Designing a nanobody against a DUF1476 domain-containing protein

Target sequence: MAGRAIDGRCPDVSGACGAVLSEMTTFDDREKAFEAKFVLDQEQEFKAIARRNRMLGLWAAEKMGLSSESADQYAAAVVRADFEQPGDEDVFRKVAGDFKASGLSVSEGEIRSKIDELASIAREGIRAGE

Starting nanobody sequence: QVQLVESGGGSAQPGGSLRLSCAVSGSISSIDVMGWFRQAPGKQRELVARISRDGRTKNYADSVKGRFTISRDNGWNTVYLQSNSLKPEDSAVYYCNVLRYIPRTGTFEMYWGQGTQVTVSS

This is the structural model for those sequences.
């Protein structure tokens, strides 16, 4: 897709604007170009969300004290829960409800903070090719 | 038909120790986690310590770290809480708890003992 920048002033790239040339504009400062790959395509974003949810499930299973086998099964269930409805709210509600069902008091803030932390880790892993 | 029987509660002086035991009996085919919760008057029940079935994971409330140790016997369905350096704020009813995760339904089952009183004089 293009979309170039006529305004030129933002010859940016590819929408950032074209590629080989990149490249792009020499002085536009490329921090834009170097950080351009914090933007993930749709397939990468889907993978990042699944990875985040698996890590979240493993974190929650550890807090609940589950054995390794049960922890893996629980993490898979957390990944599946997000597929049923878009957004992060479903995965938050599942984890929060499961903490309560297991007798733990883990605050909403701690859960949401962990979701954000793991989202960053997952996106970076996908960006790095891993 | 699961029964949890606590023992070892009682009175202690500050700085003293008590060892709580919980024996689990009945037909429960898989236990994921065993542990202890406590409830003081006017307060919510809080986790004290838990141990995974394979013994590899142990968790403690911050208020008891370094003073309490959870363990279990090698084979069988008994969990212990060694409670050292007791303080008056440790006074509470202590409940044994067993947790089972059921992957097929994604649910948890919890079983509770009837509780044993621990009182530390002030």
């Amino acid at each position: 897709m293009a979309g170039r920048a006529i305004d030129g002033r933002c010859p940016d790239v590819s929408g950032a604007c074209g590629a080989v040339l990149s490249e792009m504009t020499t002085f536009d400062d490329r921090e834009k170009a170097f950080e351009a790959k914090f933007v993930l395509d749709q397939e990468q974003e889907f993978k990042a969300i699944a990875r985040r949810n698996r890590m979240l499930g493993l974190w929650a299973a550890e807090k609940m004290g589950l054995s390794s086998e049960s922890a893996d099964q629980y993490a898979a269930a957390v990944v599946r829960a997000d597929f049923e409805q878009p957004g992060d709210e479903d995965v938050f509600r599942k984890v929060a409800g499961d903490f309560k069902a297991s007798g733990l008091s883990v605050s909403e803030g701690e859960i949401r903070s962990k979701i954000d932390e793991l989202a960053s880790i997952a996106r970076e892993g996908i960006r790095a090719g891993e | 038909q699961v029964q949890l029987v606590e023992s070892g509660g009682g009175s202690a002086q500050p700085g003293g120790s008590l060892r709580l035991s919980c024996a689990v009996s009945g037909s429960i085919s898989s236990i994921d986690v065993m542990g202890w919760f406590r409830q003081a008057p006017g307060k919510q029940r809080e986790l004290v310590a838990r141990i995974s079935r394979d013994g590899r994971t142990k968790n403690y409330a911050d208020s008891v770290k370094g003073r309490f140790t959870i363990s279990r016997d090698n084979g069988w369905n008994t969990v212990y809480l060694q409670s050292n350096s007791l303080k008056p704020e440790d006074s509470a009813v202590y409940y044994c708890n067993v947790l089972r995760y059921i992957p097929r339904t994604g649910t948890f089952e919890m079983y509770w003992g009837q509780g044993t009183q621990v009182t530390v004089s002030s």

The site on the target combines helical residues (E62 to M64, S70, Q73, Y74, A77, K94, D98, A101 and S102) with two loop segments, G65 to S67 and G103 to L104. The starting binder meets it with all three CDR loops and framework residue F37. Numbering runs sequentially along each chain, not by an antibody scheme. Every structure and outcome here is computed, and none is measured in a lab. Each design adds one mutation to the running best, which at first is the starting nanobody.

Is the V33M mutation in CDR1 predicted to enhance binding to the target? No, it sharply reduces predicted binding. The binder's V33 rests against target G65 and L66, and with methionine the complex cannot be placed reliably. A compact side chain so close to the target's loop may have little room to grow.

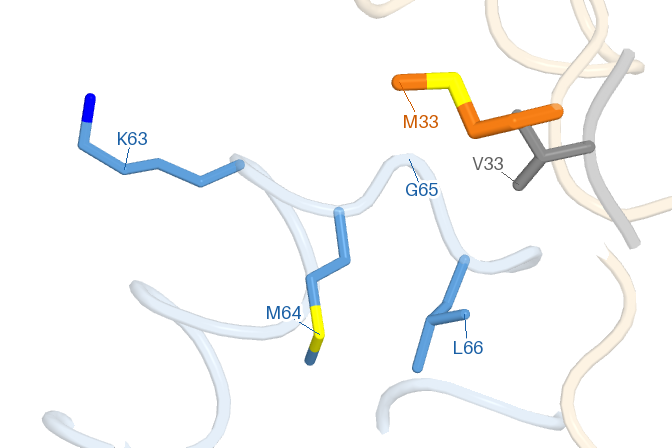
V33M is shown near target K63, M64, G65 and L66, with the old side chain gray, the new one orange and target residues blue. The close-ups each come from a single predicted structure, whose polar contacts are dashed; a bond that most other predictions lack is treated as absent in the text.

Would Y101G, in CDR3, tighten or loosen the modelled grip? Loosen it, and by a lot. The binder's Y101 lies against target Q73 and Y74, whereas the glycine design has no dependable binding position. Losing the ring probably leaves that helix face uncovered, and glycine may also make the loop floppier.

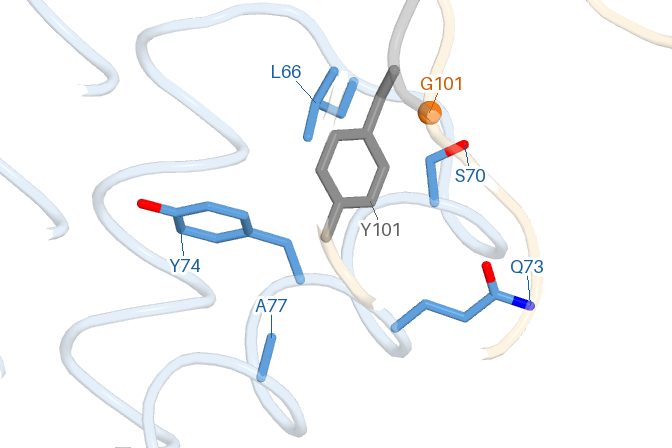
Y101G is shown with target L66, S70, Q73, Y74 and A77.

Can M110N, also in CDR3, out-bind the running best? Yes, in the prediction it can. Methionine simply touches target S102. Asparagine keeps that contact and adds a hydrogen bond to the backbone of target A101. Carbonyls near the end of a helix often lack partners, which may explain why a small amide suits this spot. M110N is carried forward.

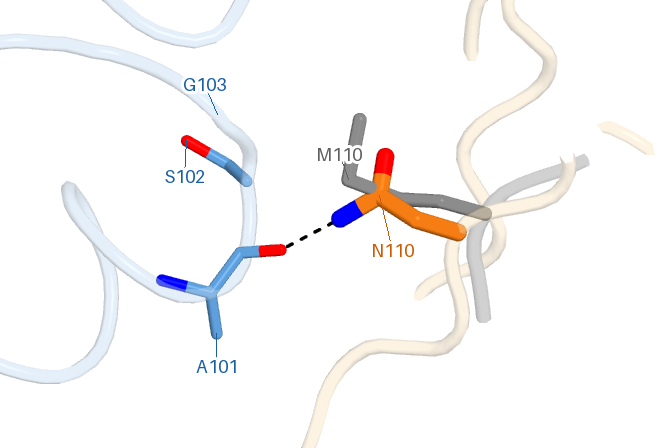
M110N is shown with target A101, S102 and G103.

Does Y101R improve predicted binding? No, it greatly reduces it. The tyrosine's contacts with target Q73 and Y74 give way to an uncertain arrangement of the two proteins. Arginine is large, but it is flexible and charged. Together with the glycine result, this suggests that the patch favors an aromatic ring.

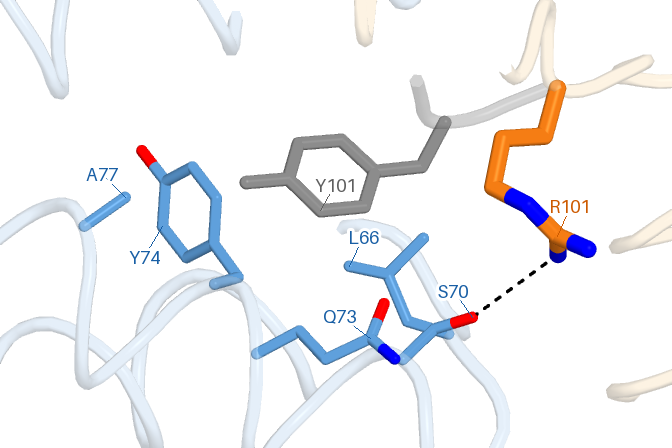
Y101R is shown with target L66, S70, Q73, Y74 and A77.

Is D54N, in CDR2, expected to tighten or loosen the grip? Loosen it. The binder's D54 only grazes target S67, and asparagine makes no lasting contact. The hydrogen bond from binder R50 to the backbone of target M64 also disappears. The aspartate may help organize CDR2, though its own faint contact does not explain the loss.

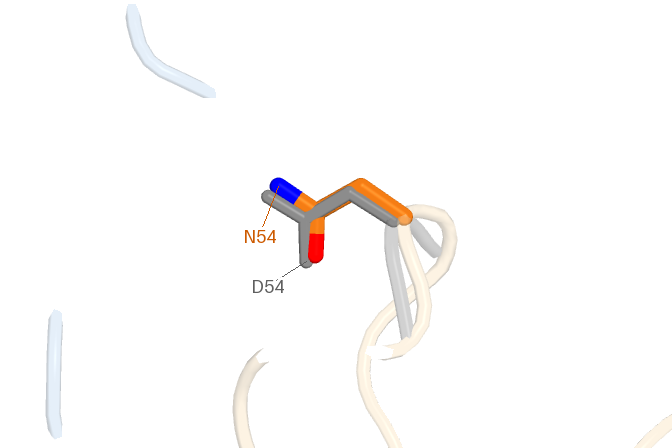
D54N is shown with the old binder overlaid on the new pose and no target residue near enough to draw.

Can the CDR2 mutation S52Y outdo the running best in predicted binding? No, it falls far short. The binder's serine just brushes target G65, L66 and S67, and the tyrosine design finds no convincing fit. A light contact need not mean spare room, and the ring probably crowds the target's loop.

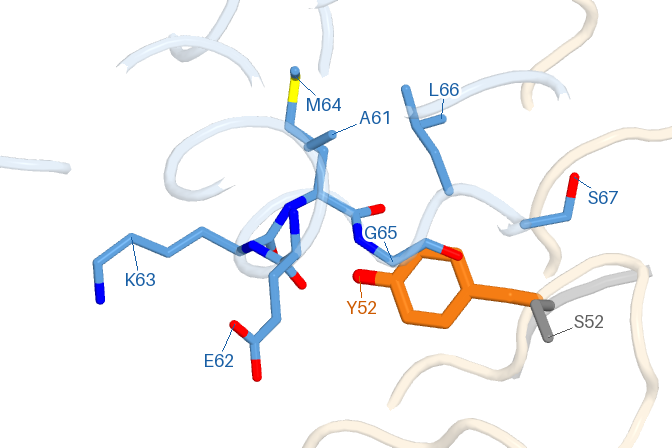
S52Y is overlaid on the earlier design's pose, with target A61 through S67.

Does L99F, in CDR3, enhance modelled binding? Yes, by a large margin. Leucine touches target S102, while phenylalanine reaches M64 and A101 as well. Elsewhere, binder D32 gains a hydrogen bond to the backbone of target S67, binder L47 meets G103 and binder S52 settles against G65. The broad, nonpolar ring seems to fill a gap between two helices and seat the whole binder more snugly. L99F joins M110N in the running best.

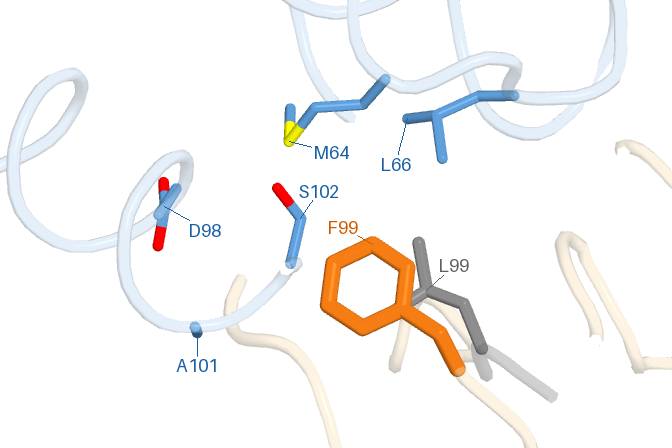
L99F is shown with target M64, L66, D98, A101 and S102.

Would R50V, in CDR2, strengthen or weaken the predicted hold? Weaken it severely. In the running best, binder R50 hydrogen-bonds to the backbones of target M64 and S102 and leans on M64 and L104, bridging two stretches of the target chain. Valine is short and its side chain cannot form hydrogen bonds, which likely explains why no trustworthy complex emerges.

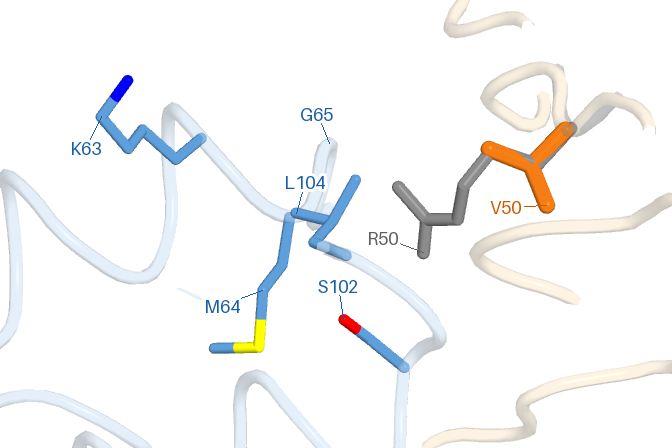
R50V is overlaid on the earlier design's pose, with target K63, M64, G65, S102 and L104.

Can N59Y, in CDR2, out-bind the running best? No, it is predicted to do much worse. The binder's N59 sits against target L104, but tyrosine keeps no consistent contact. Although binder Y101 picks up L66, binder L47 and R50 lose G103 and L104, and D32 loses its bond to the S67 backbone. The bulky ring may push the binder away from the G103 loop.

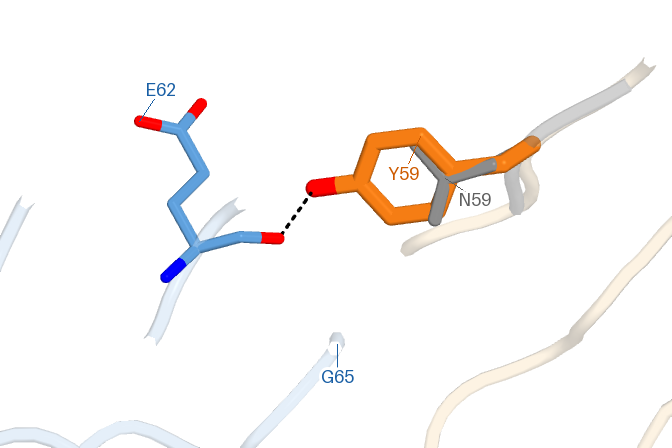
N59Y is shown with target E62 and G65, with the old binder overlaid on the new pose.

Is D32G, in CDR1, predicted to enhance binding? No, it reduces binding substantially. The binder's D32 touches target L66 and hydrogen-bonds to S67, including its backbone, and to S70. Glycine keeps none of this. Binder V33 and Y101 gain L66 and F108 gains A101, but contacts with G103, L104 and G65 are lost elsewhere. The carboxylate appears to be an anchor, well matched to serine hydroxyls and a backbone NH at the start of a helix.

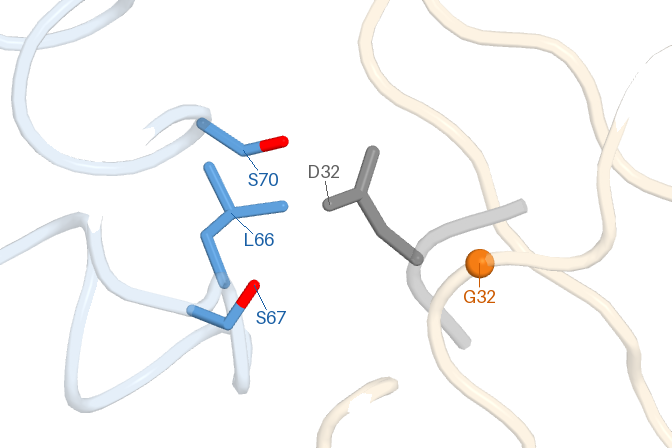
D32G is shown with target L66, S67 and S70.

Would R50K tighten or loosen the computed grip? Loosen it greatly. Lysine bonds to the backbone of target K63 and touches M64 and G65, but it gives up arginine's bonds to M64 and S102 and its contact with L104. Binder L47 and N59 also leave the G103 loop, and Y101 trades S70 for L66. Positive charge alone seems insufficient. Arginine's forked tip can serve separate backbone carbonyls in a way that neither lysine nor valine reproduces here.

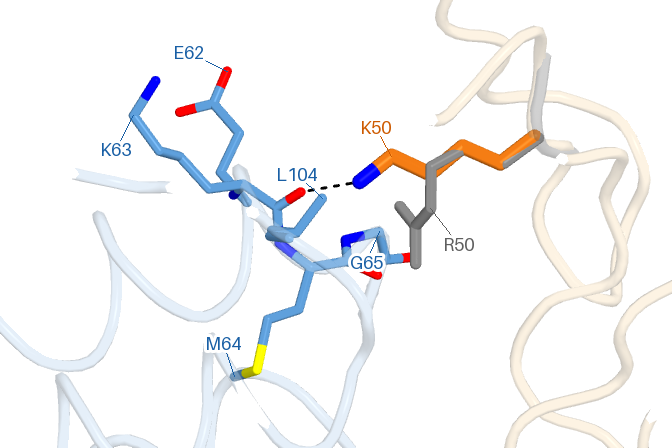
R50K is shown with target E62, K63, M64, G65 and L104, with the old binder overlaid on the new pose.

Can V33S beat the running best in the prediction? No, it falls short. The binder's valine now rests on target G65, while serine only skims M64 and G65. Binder F99 and Y101 gain L66, but L47, R50 and T57 lose G103, L104 and G65, respectively. Since both the longer methionine and the smaller, polar serine do worse, this position seems to favor a compact hydrophobic side chain.

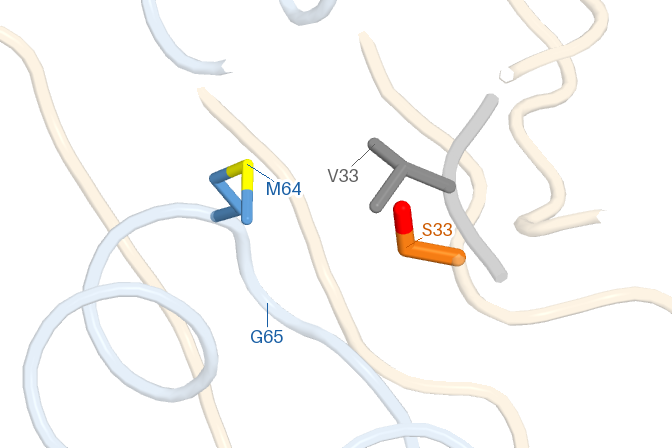
V33S is shown with target M64 and G65.

Does T57P, in CDR2, raise predicted affinity? No, it lowers it steeply. The binder's T57 lies against target G65, a contact proline does not maintain. Binder N59 gains a bond to the K63 backbone, and V33 and F99 gain L66, but D32's bond to the S67 backbone goes, along with the L47 and R50 contacts at G103 and L104. Proline restricts the backbone and lacks an NH, so it may distort CDR2.

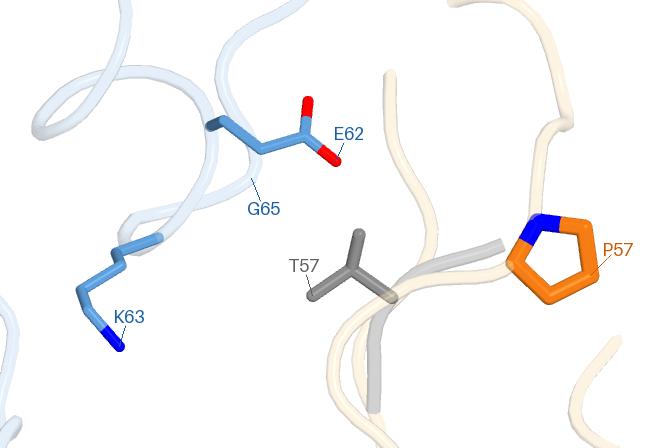
T57P is shown with target E62, K63 and G65.

Is I102N, in CDR3, expected to tighten or loosen the grip? Tighten it. Neither isoleucine nor asparagine at this binder position stays in touch with the target, and neighboring Y101 even loses its contact with target S70. The contacts do not explain the gain, though a polar residue might suit the loop's shape or exposure. I102N is carried forward with M110N and L99F.

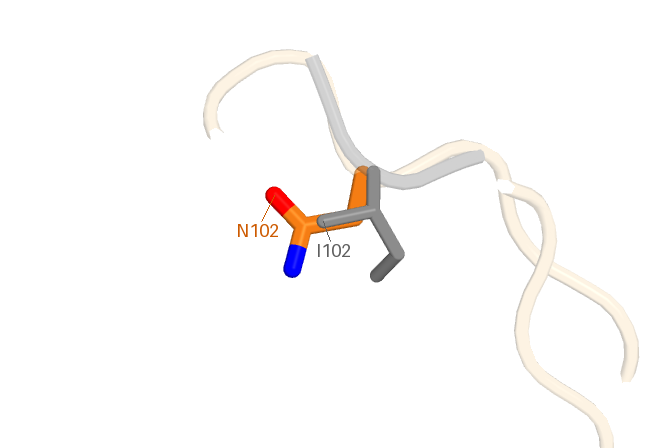
I102N is shown with no target residue near enough to draw.

Can F99Y bind more strongly than the running best? No, the prediction puts it far behind. The binder's F99 nestles among target M64, L66, A101 and S102. Tyrosine bonds to the M64 backbone and still touches S102, but the rest of that packing goes. Binder Y101 gains L66, while D32 loses its bonds to S67 and S52 leaves G65. The space seems to fit phenylalanine closely, with leucine underfilling it and an added hydroxyl forcing a shift.

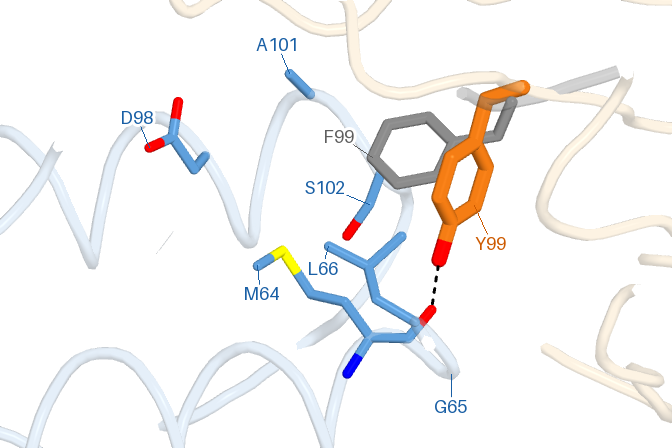
F99Y is shown with target M64, G65, L66, D98, A101 and S102.

Does Y101F enhance predicted binding? No, it is about unaltered. Phenylalanine lies against target Q73 and Y74 just as tyrosine does. The backbone of binder G106 gains a hydrogen bond to target K94, while D32 loses a bond to S67 and V33 loses G65. Set beside glycine and arginine, this suggests that the ring matters and the hydroxyl is dispensable. The running best keeps Y101.

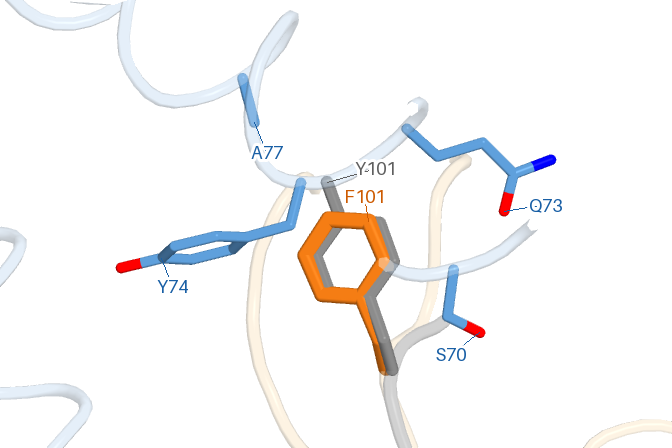
Y101F is shown with target S70, Q73, Y74 and A77.

The best design overall carries L99F, I102N and M110N, all in CDR3. Its interface is modelled with confidence, and it is predicted to bind far better than the starting nanobody.

Final sequence: QVQLVESGGGSAQPGGSLRLSCAVSGSISSIDVMGWFRQAPGKQRELVARISRDGRTKNYADSVKGRFTISRDNGWNTVYLQSNSLKPEDSAVYYCNVFRYNPRTGTFENYWGQGTQVTVSS

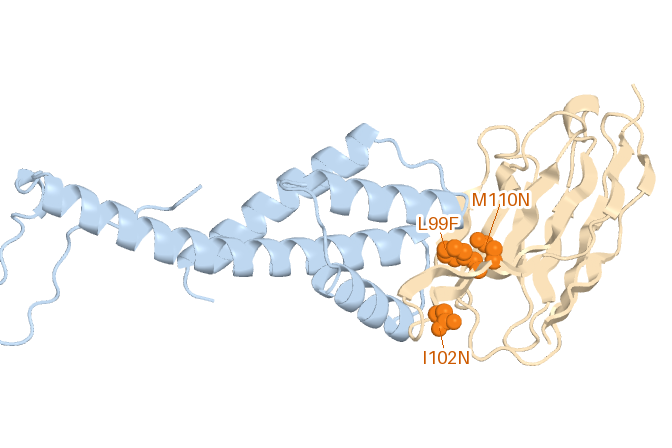
The whole final complex is shown with the target pale blue, the binder pale orange and the side chains that differ from the start as orange spheres.

The predictions favor a binder that covers the target's helices with aromatic rings. Phenylalanine at binder position 99 fits among target M64, L66, A101 and S102, and either tyrosine or phenylalanine at 101 covers Q73 and Y74. Binder F108 lies against M64, L66, Y74 and D98, P103 against Q73, and F37 and L47 against G103, though no mutation tests these.

They also favor polar side chains that reach the target's backbone: aspartate at binder position 32 for S67 and the nearby S70, arginine at 50 for M64 and S102, and asparagine at 110 for A101. Beside the target's loops, modest side chains do best, with binder V33, S52 and T57 at G65 and N59 at L104. At the margins, D54 and N102 are preferred for reasons the contacts leave unclear.

The changes to avoid, by these predictions, are extra bulk at binder positions 33, 52 and 59, serine at 33, proline at 57, and loss of the carboxylate at 32 or the ring at 101. Even conservative swaps deserve caution, since lysine at 50 and tyrosine at 99 each make a new hydrogen bond yet are predicted to bind far more weakly.